Designing a nanobody against an Acidiphilium VRR-NUC protein

The target, a VRR-NUC domain-containing protein from Acidiphilium sp., has this sequence: MGAKSPGVTRPKGKPKRVARPAVAPEADVLAETMLALSRIGALVMRNNSGALRDAQGRLVRFGMKGSADIIACYQGRFVAVECKQQGKRPSPDQVRYAVAVRNAEGIYVVVRSKEDAEYLASYLVATRPSLL

The starting nanobody is: QVQLVESGGGLVQTGDSLRLSCAASGRTFRLFYMGWFRQAPGKERELVAAINTIVEKTYYADFAKGRFTISRDNAKNMLYLRMSSLKPEDTAVYYCAASTDLSFSDRPEYWDYWGQGTQVTVSS

Structure prediction before any mutation:
Amino acid sequence: MGAKSPGVTRPKGKPKRVARPAVAPEADVLAETMLALSRIGALVMRNNSGALRDAQGRLVRFGMKGSADIIACYQGRFVAVECKQQGKRPSPDQVRYAVAVRNAEGIYVVVRSKEDAEYLASYLVATRPSLL
Amino acid sequence: QVQLVESGGGLVQTGDSLRLSCAASGRTFRLFYMGWFRQAPGKERELVAAINTIVEKTYYADFAKGRFTISRDNAKNMLYLRMSSLKPEDTAVYYCAASTDLSFSDRPEYWDYWGQGTQVTVSS
């Protein structure tokens, strides 16, 4: 009388897929932004800044306080990019830096995702200065 | 640096349509988003709709989907909100807003420039 088939067992050998987090780390955003800018032909540099204590406990600063994570040049325009996690705002030092960049007629933006990085690239291409 | 001036508000009846306009002037070249927020008495300011200024991607609050349409005339620096099938709960002051932030946000504190608002009143 009717065989049941619930006992057919396959080898368990395939790993489960691991869901990615919904929020990208700042390092992933930084890498995506550098790639997007490089693809349009910008000169792109990672910009490091911070502070460390030396062996004597003295504070040693490097880079400009509040400066952006990425510095780029695109067709003669200075472009500073701060990479932040979603929902994070620039620090007061970063706001002061942003104002300084904009007063010098540079471009300062915050990116929080790959979509933002791609929008930045599209913005720069769409707003290219005319060649003289 | 950027000035935003709304117009087109008024008193209408349930089921009516209304178009709001926002004129932008000044240093508008750094605006990544323009949008509409609203504030009803006793409530917090909330996003209605927004538009990306370069690729013109649109964003709508759930209550606006299917009833409201945001659009922009780049040549005139105008932003529009066409509202149809209006309901009494749509009664609010409507604000034009703009953002210099490349990231989209529906939170008012991320928006840099604001108009003074235009009243929309929808009667029963």

The target's site includes a strand spanning Y108 to V111, flanked by helical residues A98 and R102 and by a helix bearing D116, Y119, L120 and Y123. Nearby loops supply G87, R89 and R112. Numbering runs sequentially along each chain, without an antibody scheme.

All structures and binding effects here are computed; none is measured. Changes are always in the binder, and each mutant is built from and compared with the incumbent, the best design so far.

Problem: What follows from L to Y at position 102 and S to D at position 103, both in CDR3?

Solution: Predicted affinity falls, and no reliable pose emerges. In the incumbent, L102 rests against target D116, Y119 and L120, while S103 hydrogen bonds to target R112 and D116. Tyrosine may crowd this spot, or aspartate may repel target D116. The incumbent stays.

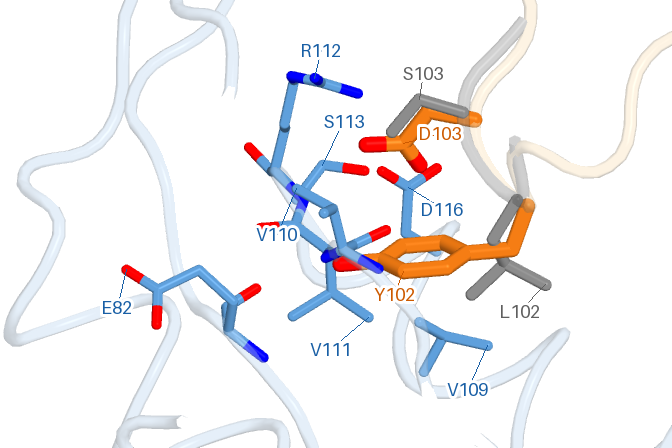
L to Y at 102 and S to D at 103, overlaid on the incumbent's pose near target R112 and D116, with old side chains gray, new ones orange and target residues blue. Only one of the repeated predictions is pictured each time, with dashes for its possible hydrogen bonds; the discussion ignores those that don't recur across predictions.

Problem: What about F to P at position 32 (CDR1), I to V at position 54 (CDR2) and T to Y at position 100 (CDR3)?

Solution: Predicted affinity rises sharply. Where threonine had no lasting contact, Y100 lies against target A98, R102, Y108 and V110 and forms a backbone hydrogen bond with that valine. The pose shifts: P32 keeps only target Y123 of phenylalanine's partners, and V54 trades target Y119 for A126 while retaining Y123. Anchoring CDR3 on the strand plausibly helps, though no change is tested alone. All three carry forward.

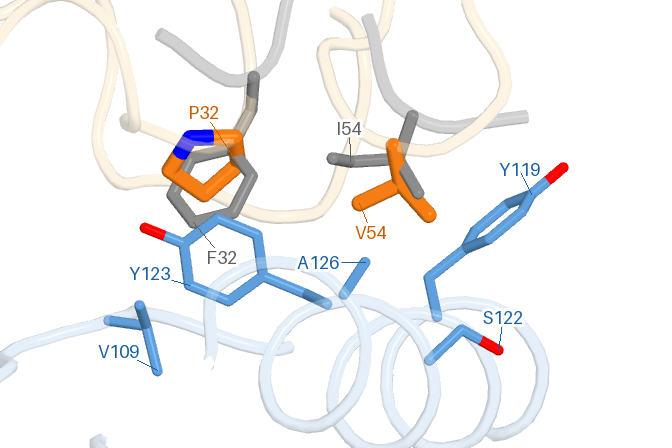
I to V at 54 and F to P at 32, beside target Y119, Y123 and A126.

Problem: How does a mutant with D to S at position 101 and L to W at position 102 fare?

Solution: It is predicted to impair binding severely, and its placement is uncertain. Serine cannot replace D101's salt bridge to target R112. Tryptophan may be too bulky for the space L102 fills among target V109, V111, Y119 and L120. Neither is kept.

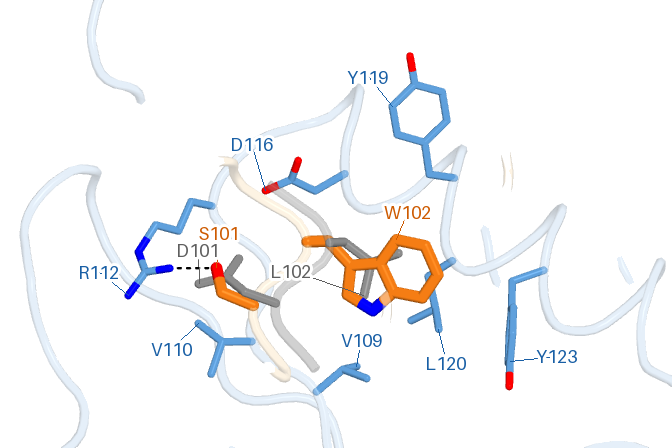
L to W at 102 and D to S at 101, near target V109, R112 and Y119.

Problem: What happens with N to T at position 52 in CDR2 and S to G at position 103?

Solution: Predicted affinity falls. In a shifted pose, T52 packs against target Y119, which asparagine only grazed. G103 gives up serine's contact with target R112 for a backbone hydrogen bond to D116. Glycine may loosen the loop, but the contacts give no clear cause. The incumbent remains.

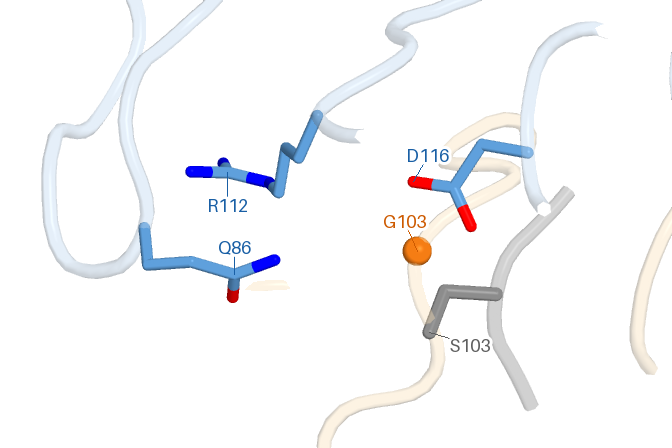
S to G at 103, with target Q86, R112 and D116.

Problem: What is the effect of V to H at position 54 and D to L at position 101?

Solution: The pair is predicted to impair binding. H54 adds contact with target Y119 and a hydrogen bond to S122. However, the pose moves, L101 loses the salt bridge to target R112, and Y100 lets go of the target strand. Those losses probably outweigh the gains, and both changes are dropped.

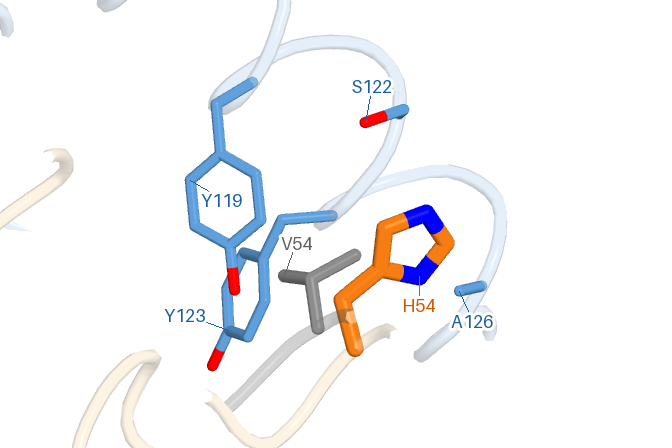
V to H at 54, beside target Y119, S122, Y123 and A126.

Problem: What comes of L to M at position 102 and R to D at position 107, both in CDR3?

Solution: Predicted affinity rises. M102 retains leucine's contacts and extends its packing to target V110 and Y123. A flexible, unbranched side chain seems to suit this largely hydrophobic groove. Binder position 107 makes no stable contact either way, though its charge could matter. This mutant becomes the incumbent.

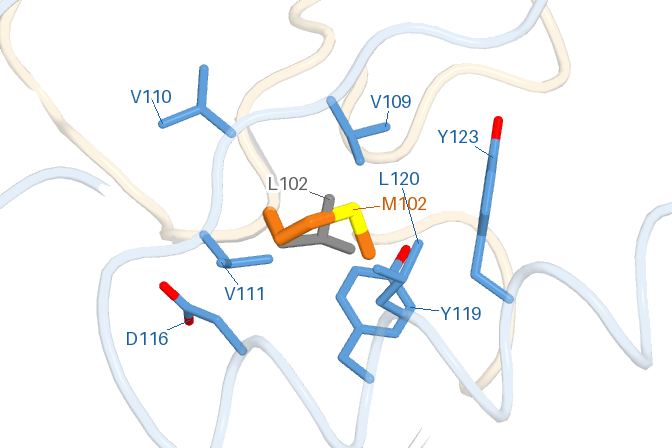
L to M at 102, among target V109, V110, V111, Y119, L120 and Y123.

Problem: How do R to S at position 30 in CDR1 and W to Y at position 111 in CDR3 affect the design?

Solution: They are predicted to impair binding. S30 preserves arginine's backbone hydrogen bond to target Y123, and binder position 111 stays clear of the target. Y100 even gains contact with target R102, so the contacts leave the decline unexplained. The mutant is discarded.

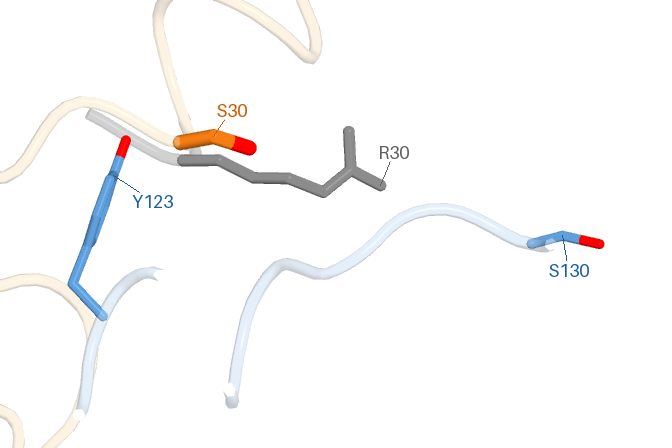
R to S at 30, near target Y123 and S130.

Problem: What if W to Y at position 111 accompanies Y to E at position 113, also in CDR3?

Solution: This combination is predicted to improve binding. Y113's hydrogen bond and packing with target R102 disappear, and neither new residue holds a steady contact. Elsewhere, Y100 gains target R102 but loses packing against V110, and N52 hydrogen bonds to target Y119. Glutamate may suit the nearby arginine's positive charge, though no salt bridge appears in this model. Both changes are kept.

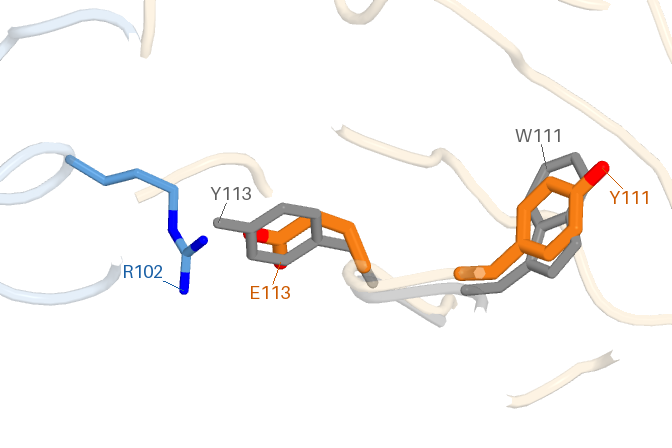
Y to E at 113 and W to Y at 111, with target R102.

Problem: What results from Y to G at position 100 and Y to W at position 110 in CDR3?

Solution: Predicted affinity falls steeply. G100 keeps the backbone bond to target V110 but has no ring to lay against target R102. W110 packs against target G87, R89 and R112, yet lacks tyrosine's hydrogen bond to the G87 backbone. Either loss could be responsible, and the incumbent holds.

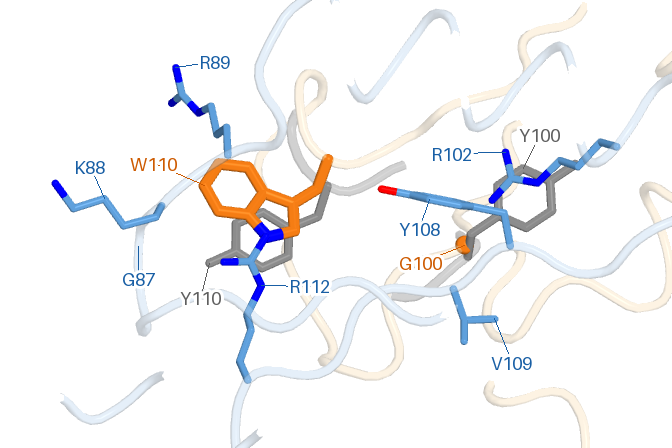
Y to W at 110 and Y to G at 100, near target G87, R89, R102 and R112.

Problem: What about P to F at position 32 and N to A at position 52?

Solution: These are predicted to impair binding greatly. F32 adds contact with target V109, but A52 cannot make asparagine's hydrogen bond to target Y119. The pose shifts, and V54 leaves target A126. Proline's compact, rigid ring may seat CDR1 better against the helix. Neither change survives.

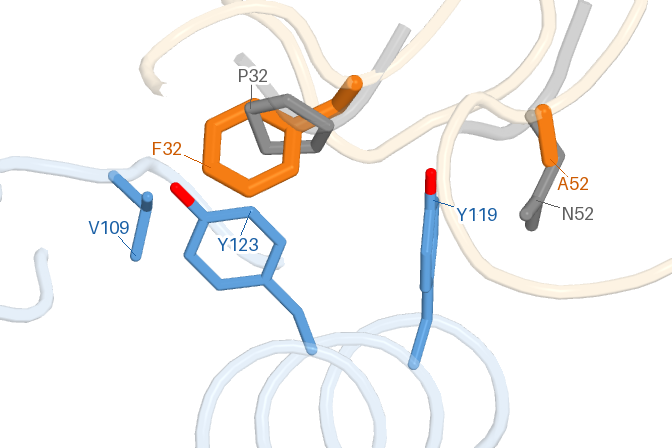
P to F at 32 and N to A at 52, beside target V109, Y119 and Y123.

Problem: What follows from V to D at position 55 in CDR2 and D to N at position 112 in CDR3?

Solution: Predicted affinity rises. Neither position has a persistent target contact before or after, so any effect is probably indirect. L31 now meets target R102, and Y100 adds packing against target A98 and V110. Both changes join the incumbent.

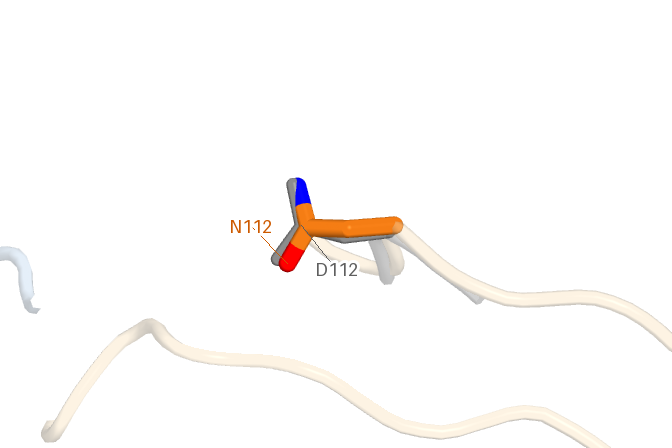
D to N at 112, with no target residue near enough to draw.

Problem: How does a mutant with L to W at position 31 in CDR1 and N to V at position 52 compare?

Solution: Its predicted affinity falls a long way. W31 touches target R102, as leucine does. V52 still touches target Y119 but cannot hydrogen bond to it. The missing bond may contribute, as may tryptophan's bulk. The incumbent stays.

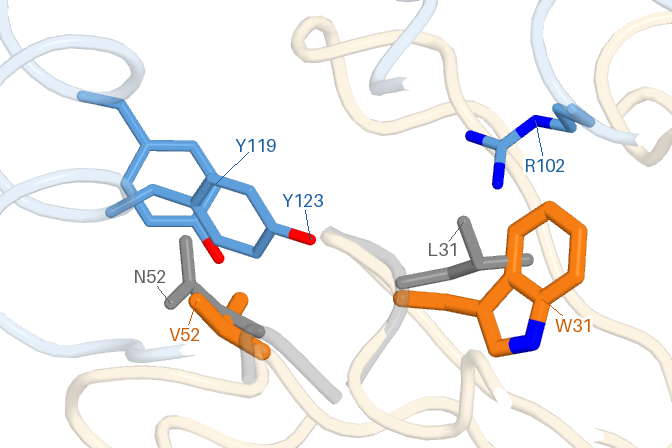
L to W at 31 and N to V at 52, with target R102, Y119 and Y123.

Problem: What happens with R to G at position 30, Y to S at position 100 and E to Y at position 113?

Solution: The trio is predicted to impair binding markedly. G30 and S100 keep their backbone bonds, but S100 trades tyrosine's broad packing for a hydrogen bond to target R102. Y113 offers that arginine a hydrogen bond and packing in place of the salt bridge E113 makes in the incumbent. Lost packing and charge pairing plausibly both count. None is retained.

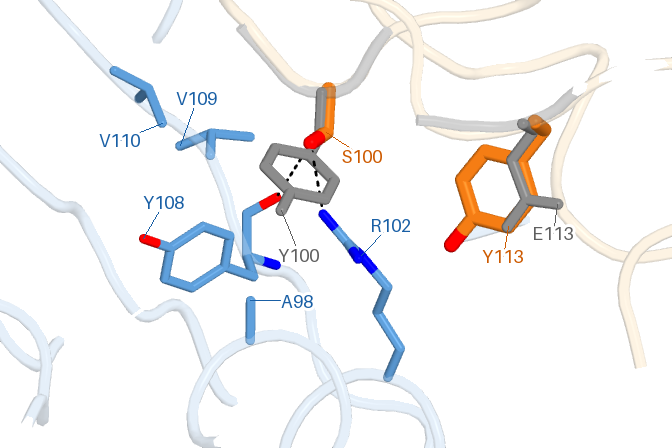
Y to S at 100 and E to Y at 113, near target A98, R102 and Y108.

Problem: What is the effect of P to F at position 32 with Y to E at position 110?

Solution: Predicted affinity falls sharply, leaving no dependable pose. In the incumbent, P32 sits against target Y119 and Y123, while Y110 hydrogen bonds to target G87 and R112. Glutamate could complement that arginine but lacks tyrosine's ring and reach. Blame cannot be divided, and both changes are dropped.

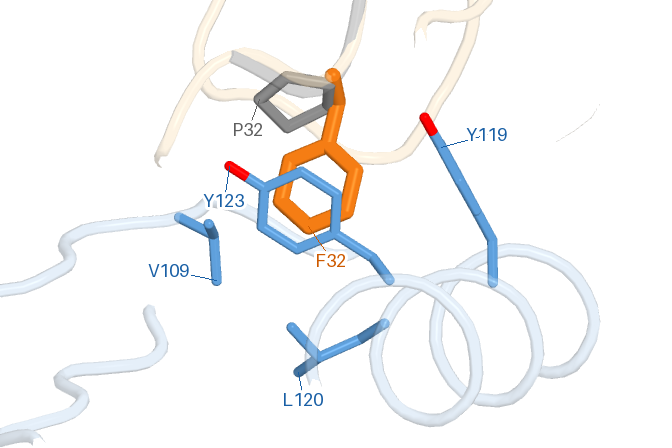
P to F at 32, overlaid on the incumbent's pose near target V109, Y119, L120 and Y123.

Problem: What comes of R to F at position 30 and D to T at position 101?

Solution: They are predicted to impair binding heavily. F30 adds contact with target L131, but T101 only brushes target V110 and R112 and forms no salt bridge. As the pose shifts, Y100 loses target A98 and V109. The charge pair may help hold CDR3 in place. The incumbent remains.

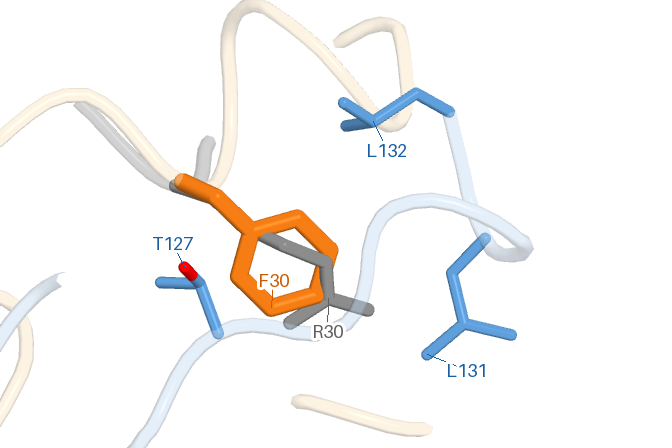
R to F at 30, near target T127, L131 and L132.

Problem: What about Y to N at position 100 and D to L at position 101?

Solution: Predicted affinity falls. N100 keeps its backbone bond but packs only against target Y108. L101 touches target V110 and R112 without the salt bridge. New hydrogen bonds from S103 to target R112 and D116 apparently do not compensate. The mutant is set aside.

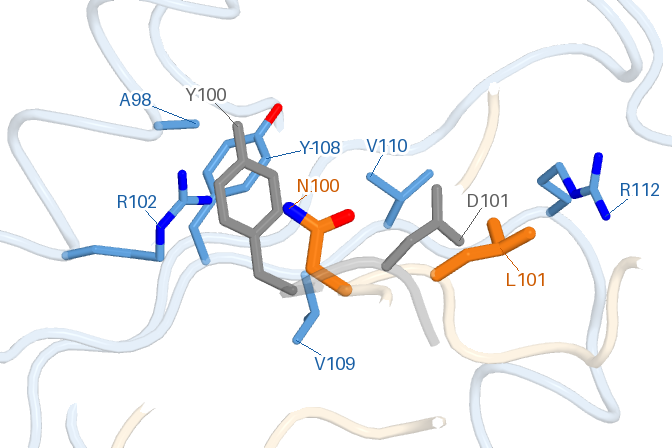
Y to N at 100 and D to L at 101, with target R102, Y108, V110 and R112.

The best design overall is the mutant that introduces D55 and N112, and its sequence is: QVQLVESGGGLVQTGDSLRLSCAASGRTFRLPYMGWFRQAPGKERELVAAINTVDEKTYYADFAKGRFTISRDNAKNMLYLRMSSLKPEDTAVYYCAASYDMSFSDDPEYYNEWGQGTQVTVSS

It also carries P32, V54, Y100, M102, D107, Y111 and E113. Its modelled interface is confident, and its predicted affinity is far above that of the start.

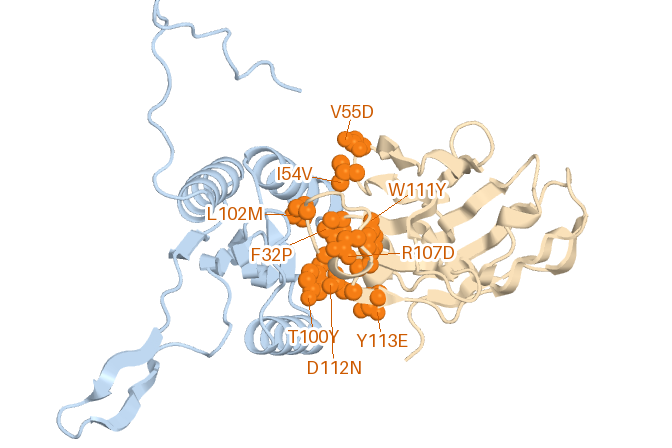
The whole final complex, target pale blue and binder pale orange, with side chains that differ from the start as orange spheres.

Because changes come in groups, preferences at single positions are inferences. The predictions favor a CDR3 bonded backbone to backbone with target V110, with a broad aromatic at binder position 100, aspartate at 101 facing target R112, and a flexible hydrophobic side chain at 102 between strand and helix. Around the target's Y119 and Y123, they favor the binder's compact P32 and V54 and hydrogen-bonding N52. Binder Y110 suits target G87 and R112, while binder E109 and E113 pair with target R89 and R102, respectively.

The predictions argue against small residues at binder position 100, neutral ones at 101, and large aromatics at 32 or 102. Every mutant replacing binder R30, N52 or S103 also fares worse, although the contacts explain this only in part.